# Changing a nanobody against a bacterial DUF1801 domain-containing protein

Target sequence: MALREIILEFDAEISEAWKYRMPFFLFRQKMFCYLWIDRKTRQPYIGIVEGGKLTHPALIRGSRARMKIIRIEPEKDIPIKTIYNVLEMAQRFYQ

Starting nanobody: QVQLVESGGGLVQAGGSLRLSCAASGFDILLNPVGWYRQAPGKEREFVAAISVLLGLTYYADSVKGRFTISRDNAKNTVYLQMNSLKPEDTAVYYCAVADGDYDNITDEYDYWGQGTQVTVSS

Co-folded model of the target and the binder:
């Protein structure tokens, strides 16, 4: 719930949808980011669709070919400033 | 090894209610979202509702908002779809589905589907 609100509050042009079997967010009707869970760690994460084009300490590629994620630690405060910094960087690839 | 079994369908008059169940085995419904879909004869399968338990999110198709409620029972590893104020256009086979969500595969294809339960709403 908190992650959803944080993403929606980032920019008025973000919309929420159930797409691709996931809680998904579009920026200007294009795939922007999504919410998912790592099954092994049970940590929620934010998937950044254009993450492969970005370099940031909070972005983790893992075994992904194209996307990167921001992991959210359930016992700590949500790193809103870090999330917004990454979203601002990703936003630049959208018209 | 993953199985999804829907139950609770049947024949009901318009305005009535039914509660569908999706019981999962070989899969923990807490980890990945569970979606409900329906398919009427001659039509494409359409989205009805979804729940992500761990993320605390629910979603509904516009055609069912305010009438259907999705919920879960963790102890039974089961998701429920409460369907109220049923209409003849709700007549369909109802399916639950899950995706294996350990990677960032952006697709509309689900990994597991139940066999479905028939809901028939008479006018």
């Amino acid at each position: 719930m908190a992650l959803r609100e944080i993403i929606l509050e980032f920019d008025a042009e973000i919309s929420e949808a159930w797409k691709y079997r996931m809680p998904f967010f579009l920026f200007r009707q294009k795939m922007f980011c999504y919410l998912w869970i790592d099954r092994k760690t049970r940590q929620p994460y934010i998937g950044i669709v254009e993450g492969g084009k970005l370099t940031h300490p909070a972005l983790i590629r893992g075994s992904r070919a194209r996307m990167k994620i921001i992991r959210i630690e359930p016992e700590k405060d949500i790193p809103i400033k870090t999330i917004y910094n990454v979203l601002e960087m990703a936003q630049r690839f959208y018209q | 090894q993953v199985q999804l079994v829907e139950s609770g369908g049947g024949l009901v008059q318009a305005g009535g209610s039914l509660r569908l169940s999706c019981a999962a085995s070989g899969f923990d419904i807490l980890l990945n979202p569970v979606g409900w879909y329906r398919q009427a004869p001659g039509k494409e399968r359409e989205f009805v509702a979804a729940i992500s338990v761990l993320l605390g999110l629910t979603y509904y198709a516009d055609s069912v908002k305010g009438r259907f409620t999705i919920s879960r029972d963790n102890a039974k590893n089961t998701v429920y779809l409460q369907m109220n104020s049923l209409k003849p256009e709700d007549t369909a086979v109802y399916y639950c589905a899950v995706a294996d969500g350990d990677y960032d595969n952006i697709t509309d294809e689900y990994d597991y589907w139940g066999q479905g339960t028939q809901v028939t709403v008479s006018s």

Every structure and binding outcome here was computed, and none was measured.

## L54N

Following L54N, the nanobody was predicted to bind about as strongly as before. Leucine and asparagine at this CDR2 position both rested against target I37, suggesting that the contact did not require a hydrophobic side chain. The starting design remained the parent sequence, on which the next variant was built.

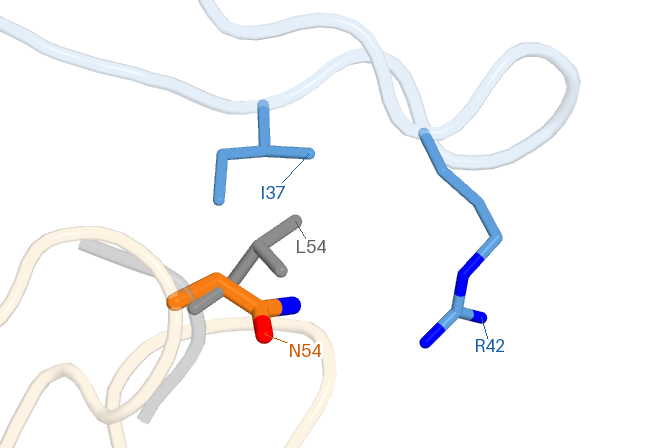
L54N beside target I37 and R42, with the old side chain gray, the new one orange and target residues blue. Only one of the repeated predictions is pictured each time, with dashes for its possible hydrogen bonds; the text goes by what most predictions agree on, which may be fewer bonds.

## Y59H and D102Y

With Y59H and D102Y installed, the variant was modelled as an inferior binder and was dropped. In CDR2, Y59 had hydrogen-bonded to target E16 and lain against W18 and P23, while D102 in CDR3 had only grazed target W36 and R39. The variant could not be placed reliably. Losing the tyrosine's contacts may have mattered, but neither change was tested alone.

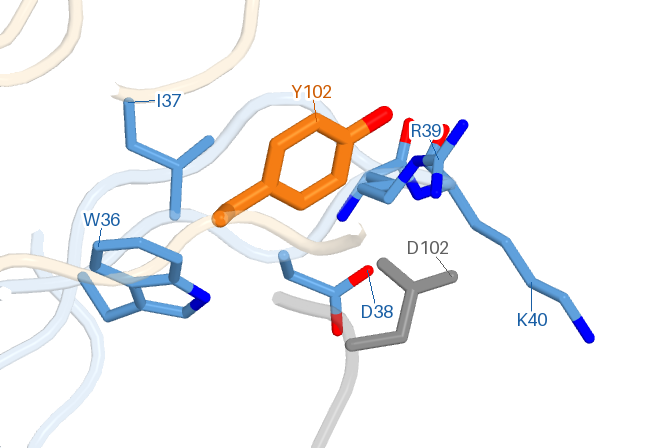
D102Y laid onto the parent's pose, near target W36, D38 and R39.

## G101R

G101R was likely a large setback for predicted binding. This CDR3 glycine had made a backbone hydrogen bond to target W36, and the variant yielded no dependable model. Arginine may have brought unwelcome positive charge near target R39 and K40. Glycine was retained.

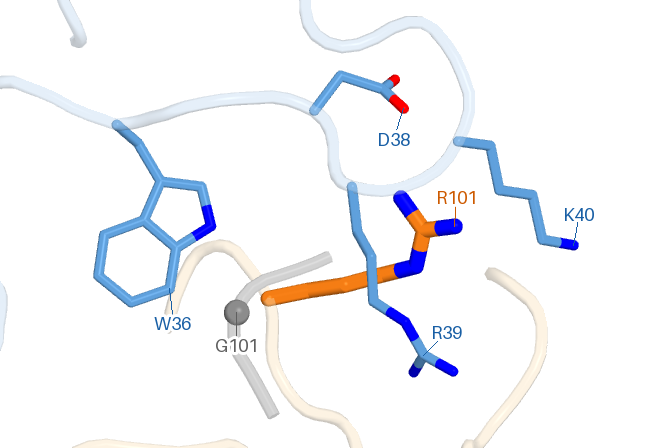
G101R with target W36, D38, R39 and K40.

## D102E

D102E probably made no difference to modelled binding and was not kept. Aspartate had brushed target W36 and R39, and the longer glutamate, with the same charge, brushed only W36. Binder G101 lost its hydrogen bond to target W36, and binder I106 its contact with target M31, at no evident cost.

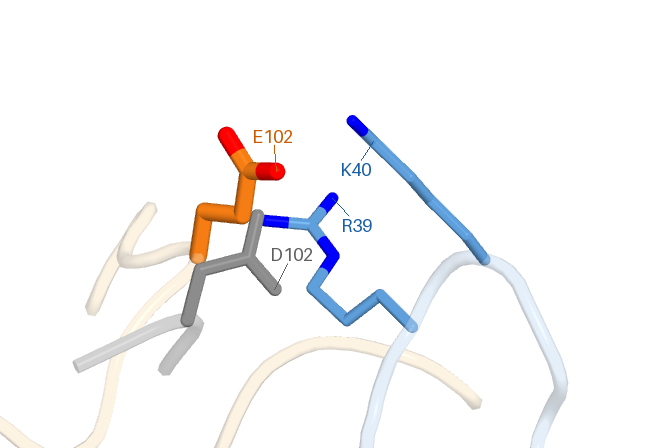
D102E near target R39 and K40.

## I106P and T107G

The computed outcome of I106P with T107G was a less stable complex, and both were discarded. In CDR3, I106 had nestled among target Y20, F24, M31 and M67, and the T107 backbone had hydrogen-bonded to target R21. The variant's position was uncertain. Proline may have filled that hydrophobic patch poorly, and either change could have reshaped the loop.

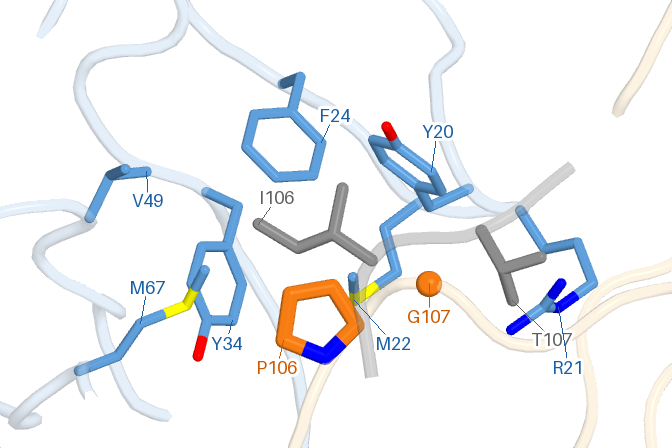
I106P and T107G with target Y20, R21, F24 and M67.

## D100N and D104R

Following D100N and D104R, predicted binding was far weaker, so the parent sequence stood. These CDR3 aspartates had both faced target arginines: D100 formed a salt bridge with R39, and D104 lay against R64. No reliable pose emerged. Removing one negative charge and reversing another plausibly spoiled the match to this basic surface.

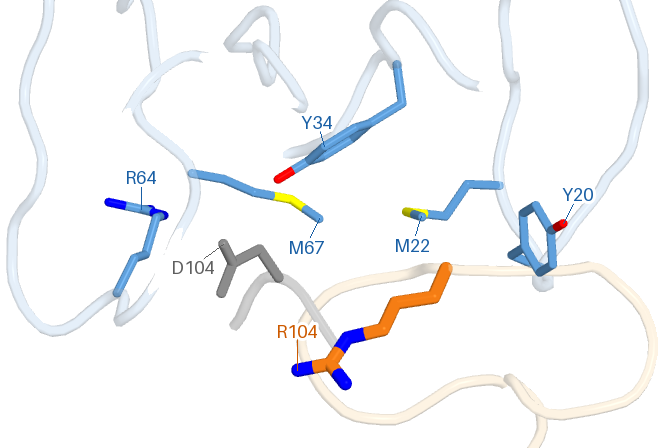
D104R laid onto the parent's pose, near target Y34, R64 and M67.

## E109G

With E109G installed, the nanobody was expected to be an inferior binder, and the change was dropped. E109 in CDR3 had hydrogen-bonded to target R21 through its backbone. Glycine could in principle do the same, so added loop flexibility or lost charge may have been responsible, though there was no trustworthy pose to check.

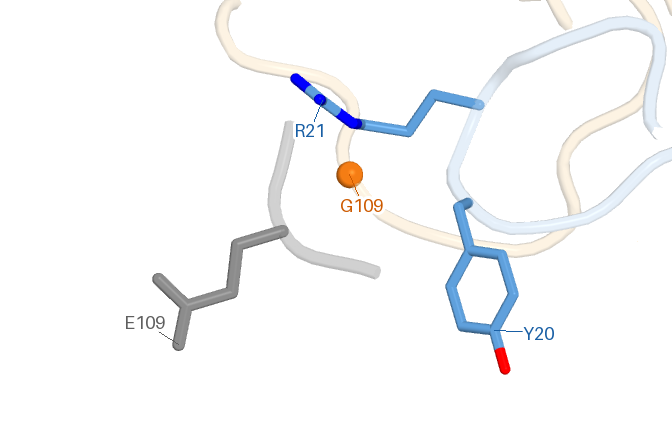
E109G laid onto the parent's pose, beside target Y20 and R21.

## S52F

S52F was likely an improvement in predicted affinity. The small CDR2 serine had made no steady contact, whereas phenylalanine reached target P23, W36 and I37, apparently covering unused hydrophobic surface. Binder L55 also gained contact with target P44, and binder D104 formed a salt bridge with target R64. This variant became the parent sequence.

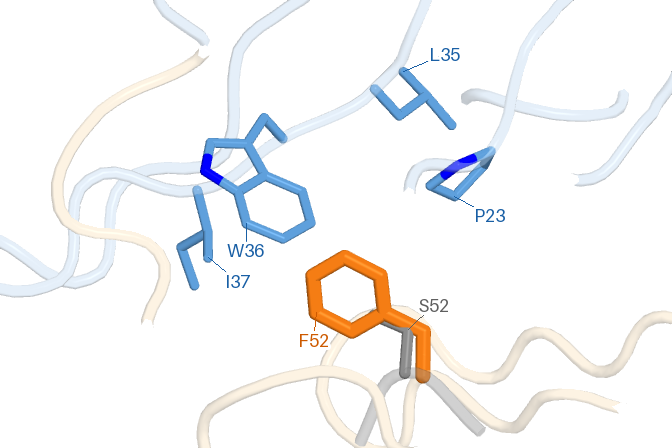
S52F with target P23, L35, W36 and I37.

## Y110T

Y110T probably left computed binding unchanged and was not adopted. The CDR3 tyrosine had hydrogen-bonded to target W18 and leaned on R21, while threonine made no lasting contact. Shifts elsewhere may have compensated: binder D102 bonded to target Y34 and replaced binder D104 in the salt bridge to target R64, although binder I106 lost some packing.

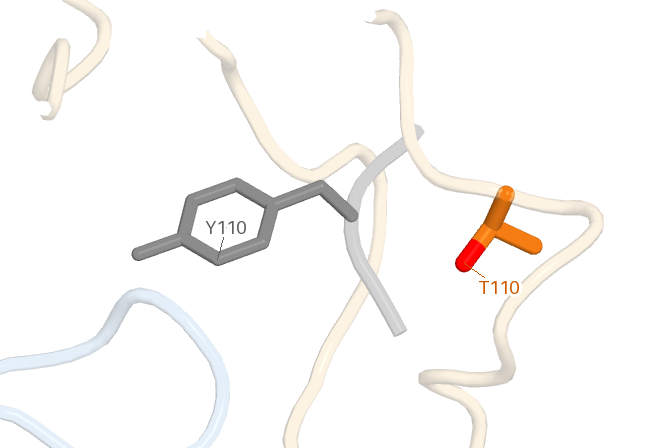
Y110T, with the parent laid onto the new pose.

## D102W

The predicted outcome of D102W was a greatly destabilized complex, so aspartate stayed. Binder D102 had rested against target R39, and the variant could not be positioned with confidence. Since glutamate had been tolerated, tryptophan's bulk or its lack of negative charge was a plausible cause.

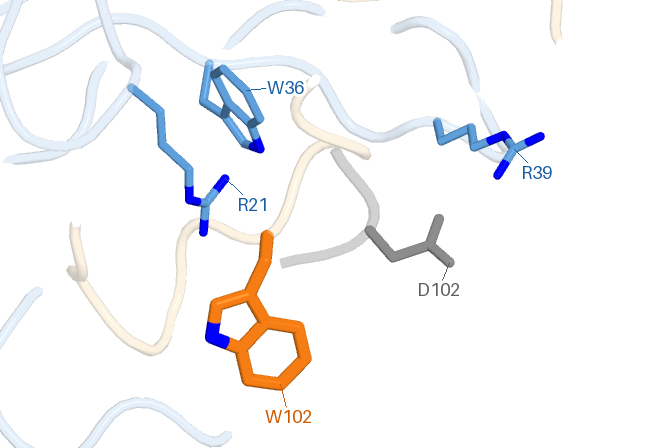
D102W laid onto the parent's pose, near target R21, W36 and R39.

## F52I and Y103N

Following F52I and Y103N, modelled binding was about as strong as before. Isoleucine kept the contact with target P23 but exchanged W36 and I37 for W18. In CDR3, Y103 had made a backbone hydrogen bond to target W36, whereas asparagine lay against target M22 and W36. The changes may have been individually neutral or may have offset each other, and neither was kept.

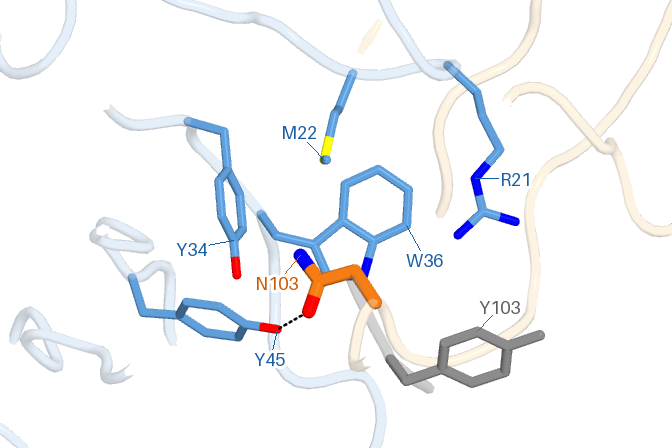
Y103N near target M22, Y34 and W36, with the parent laid onto the new pose.

## P33F

With P33F installed, the variant was predicted to be a far inferior binder and was discarded. P33 in CDR1 had fitted against target W18 and W36. No dependable pose was found, but phenylalanine may have been too large for the space by these tryptophans, or the loop may have needed proline's rigidity.

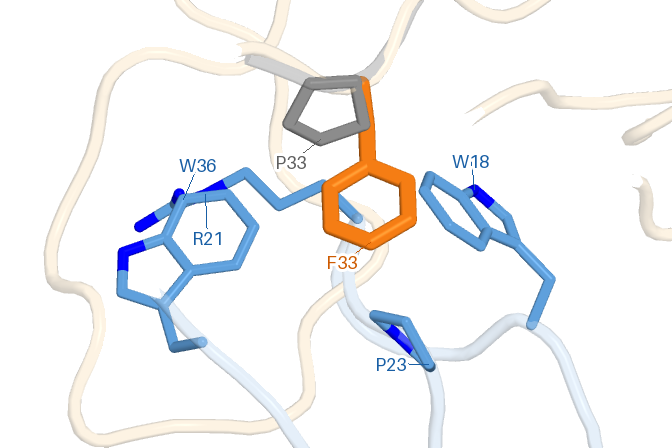
P33F laid onto the parent's pose, near target W18, P23 and W36.

## L57G

L57G was likely a setback for computed binding, and leucine stayed. This CDR2 side chain had pressed against target R4 and P23, whereas glycine scarcely reached R4. Binder F52 and L54 also lost touch with target I37. New contacts with target W18 and W36 apparently did not make up for the missing packing.

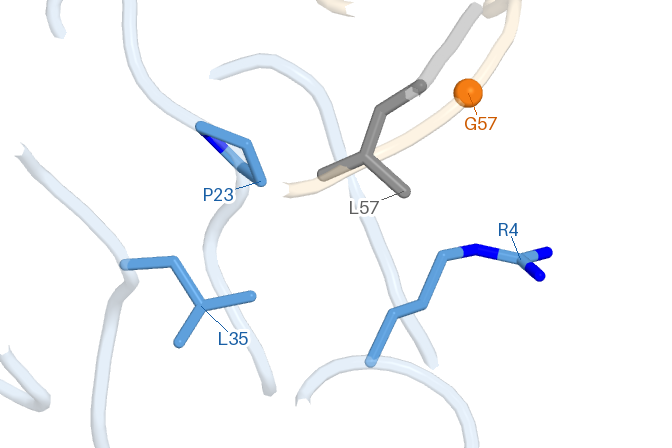
L57G with target R4, P23 and L35.

## G101H

G101H probably made no difference to predicted binding and was not carried forward. In place of glycine's backbone bond to target W36, histidine hydrogen-bonded to the backbone of target Y20 and touched M22. The position could therefore accept a side chain, suggesting that arginine's charge or length had been the earlier problem.

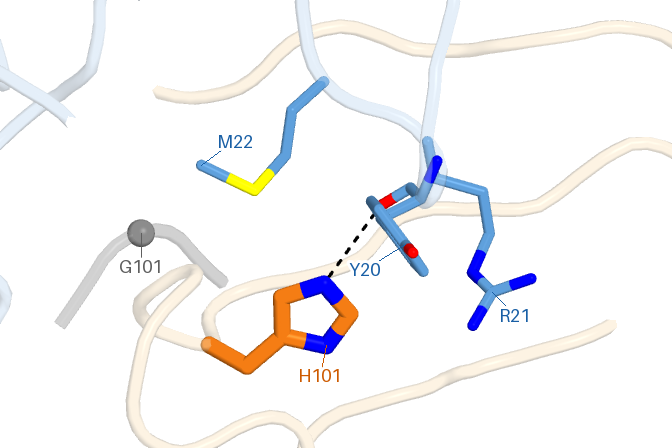
G101H near target Y20, R21 and M22, with the parent laid onto the new pose.

## D100V and D102W

The modelled outcome of D100V with D102W was a destabilized complex, and the pair was dropped. Binder D100 had formed a salt bridge with target R39, which valine only skimmed. Binder D102 had touched the same arginine, while tryptophan found no steady partner. This again suggested that acidic residues suited this region.

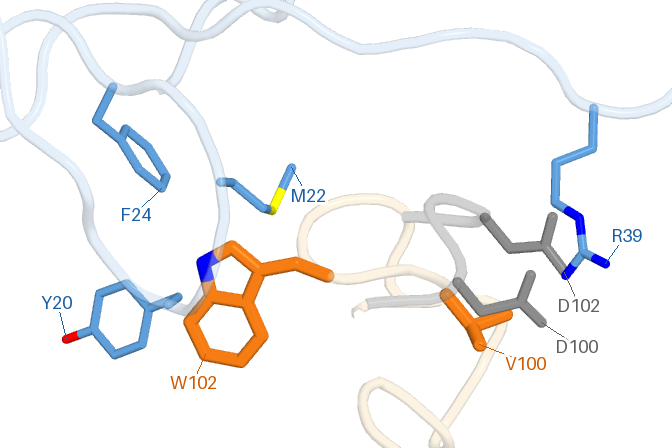
D100V and D102W with target Y20, M22, F24 and R39, the parent laid onto the new pose.

## L31W and L54M

Following L31W and L54M, the nanobody was predicted to bind more strongly. In CDR1, L31 had touched target R42, and the broader tryptophan spanned both R42 and I37. Methionine preserved leucine's contact with target I37. Elsewhere, the salt bridge to target R64 passed from binder D104 to D102, D104 engaged target A65, and binder Y110 lost its bond to target W18. The tryptophan's reach may have helped, but its effect was not isolated. Both changes entered the parent sequence.

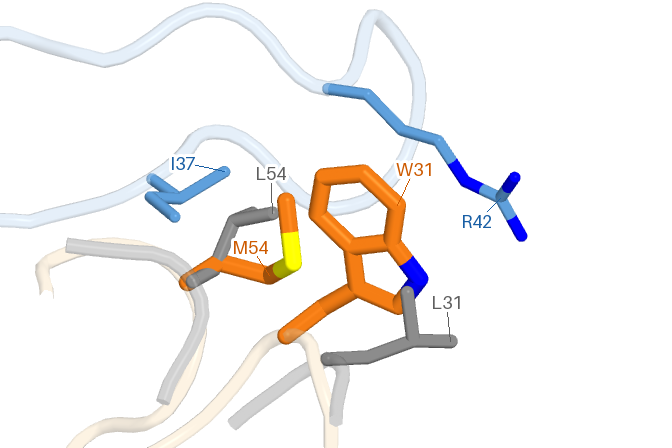
L31W and L54M with target I37 and R42.

## E109Y and Y110K

With E109Y and Y110K installed, the variant was modelled as an equivalent binder, and the parent sequence stood. Binder position 109 traded its hydrogen bond to target R21 for one to the backbone of target Y20, and lysine lost the contact Y110 had made with R21. Binder Y37 and D111 engaged that arginine instead, D111 through a salt bridge, perhaps balancing the losses.

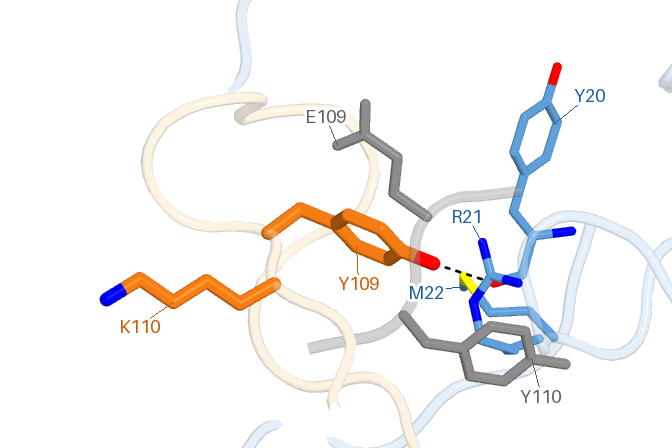
E109Y and Y110K near target Y20, R21 and M22, with the parent laid onto the new pose.

## L57Y and Y59R

L57Y with Y59R was likely a severe setback for predicted affinity, and neither was kept. Binder L57 had contacted target R4 and P23, and binder Y59 had covered target A17, W18 and P23. The variant had no reliable placement. Crowding by the new tyrosine and loss of aromatic packing at position 59 were both possible causes.

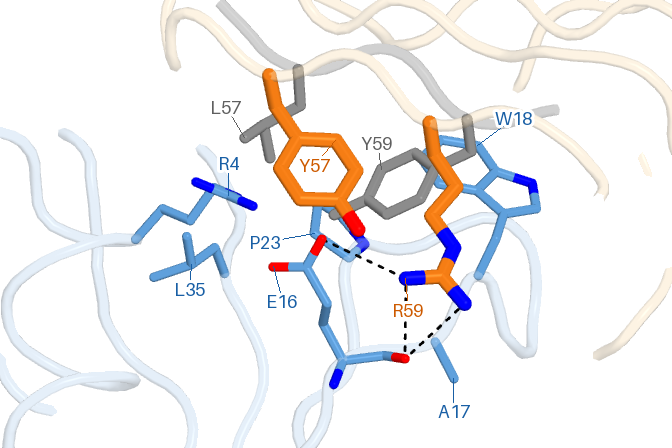
L57Y and Y59R with target R4, E16, W18 and P23.

## Y103V

Y103V probably improved binding, according to the prediction, and was kept. Tyrosine had leaned on target R21, whereas valine settled against target M22, Y34 and W36 and made backbone hydrogen bonds to target Y45 and R64. The compact hydrophobic side chain seemingly let CDR3 seat more closely. Binder D104 gained a hydrogen bond to target S63, while binder D102 gave up its contacts with target Y45 and R64.

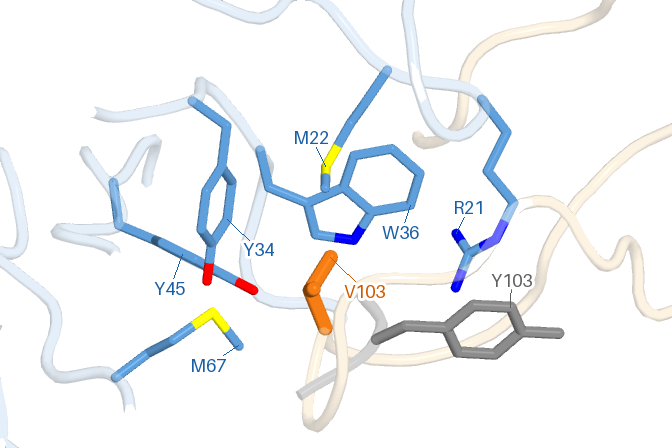
Y103V with target R21, M22, Y34, W36 and Y45.

## The final design and what the target favored

The best design carried L31W, S52F, L54M and Y103V. It was predicted to bind far better than the starting nanobody, with a confidently modelled interface.

Final sequence: QVQLVESGGGLVQAGGSLRLSCAASGFDILWNPVGWYRQAPGKEREFVAAIFVMLGLTYYADSVKGRFTISRDNAKNTVYLQMNSLKPEDTAVYYCAVADGDVDNITDEYDYWGQGTQVTVSS

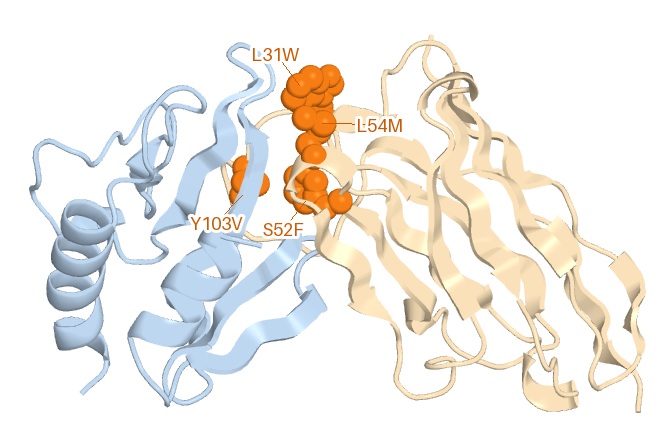
The final complex, with the target pale blue, the binder pale orange and side chains that differ from the start as orange spheres.

The predictions favored hydrophobic coverage of target W18, P23, W36 and I37. On the binder, this meant phenylalanine rather than serine at 52, W31 together with M54, and retention of P33, L57 and probably Y59. Binder L55 and framework residues Y37, F47 and A50 also met this surface but were never varied.

In CDR3, they favored a compact valine at 103, a hydrophobic isoleucine at 106, and acidic residues at 100 and 102 near target R39. Binder positions 54 and 110 were more forgiving.

The changes to avoid, by these predictions, were bulky aromatics at binder positions 33 and 102, glycine at 57 or 109, and arginine at 101. Paired changes also cautioned, less directly, against replacing binder Y59 or I106, or stripping negative charge from the parts of CDR3 that faced target R39 and R64.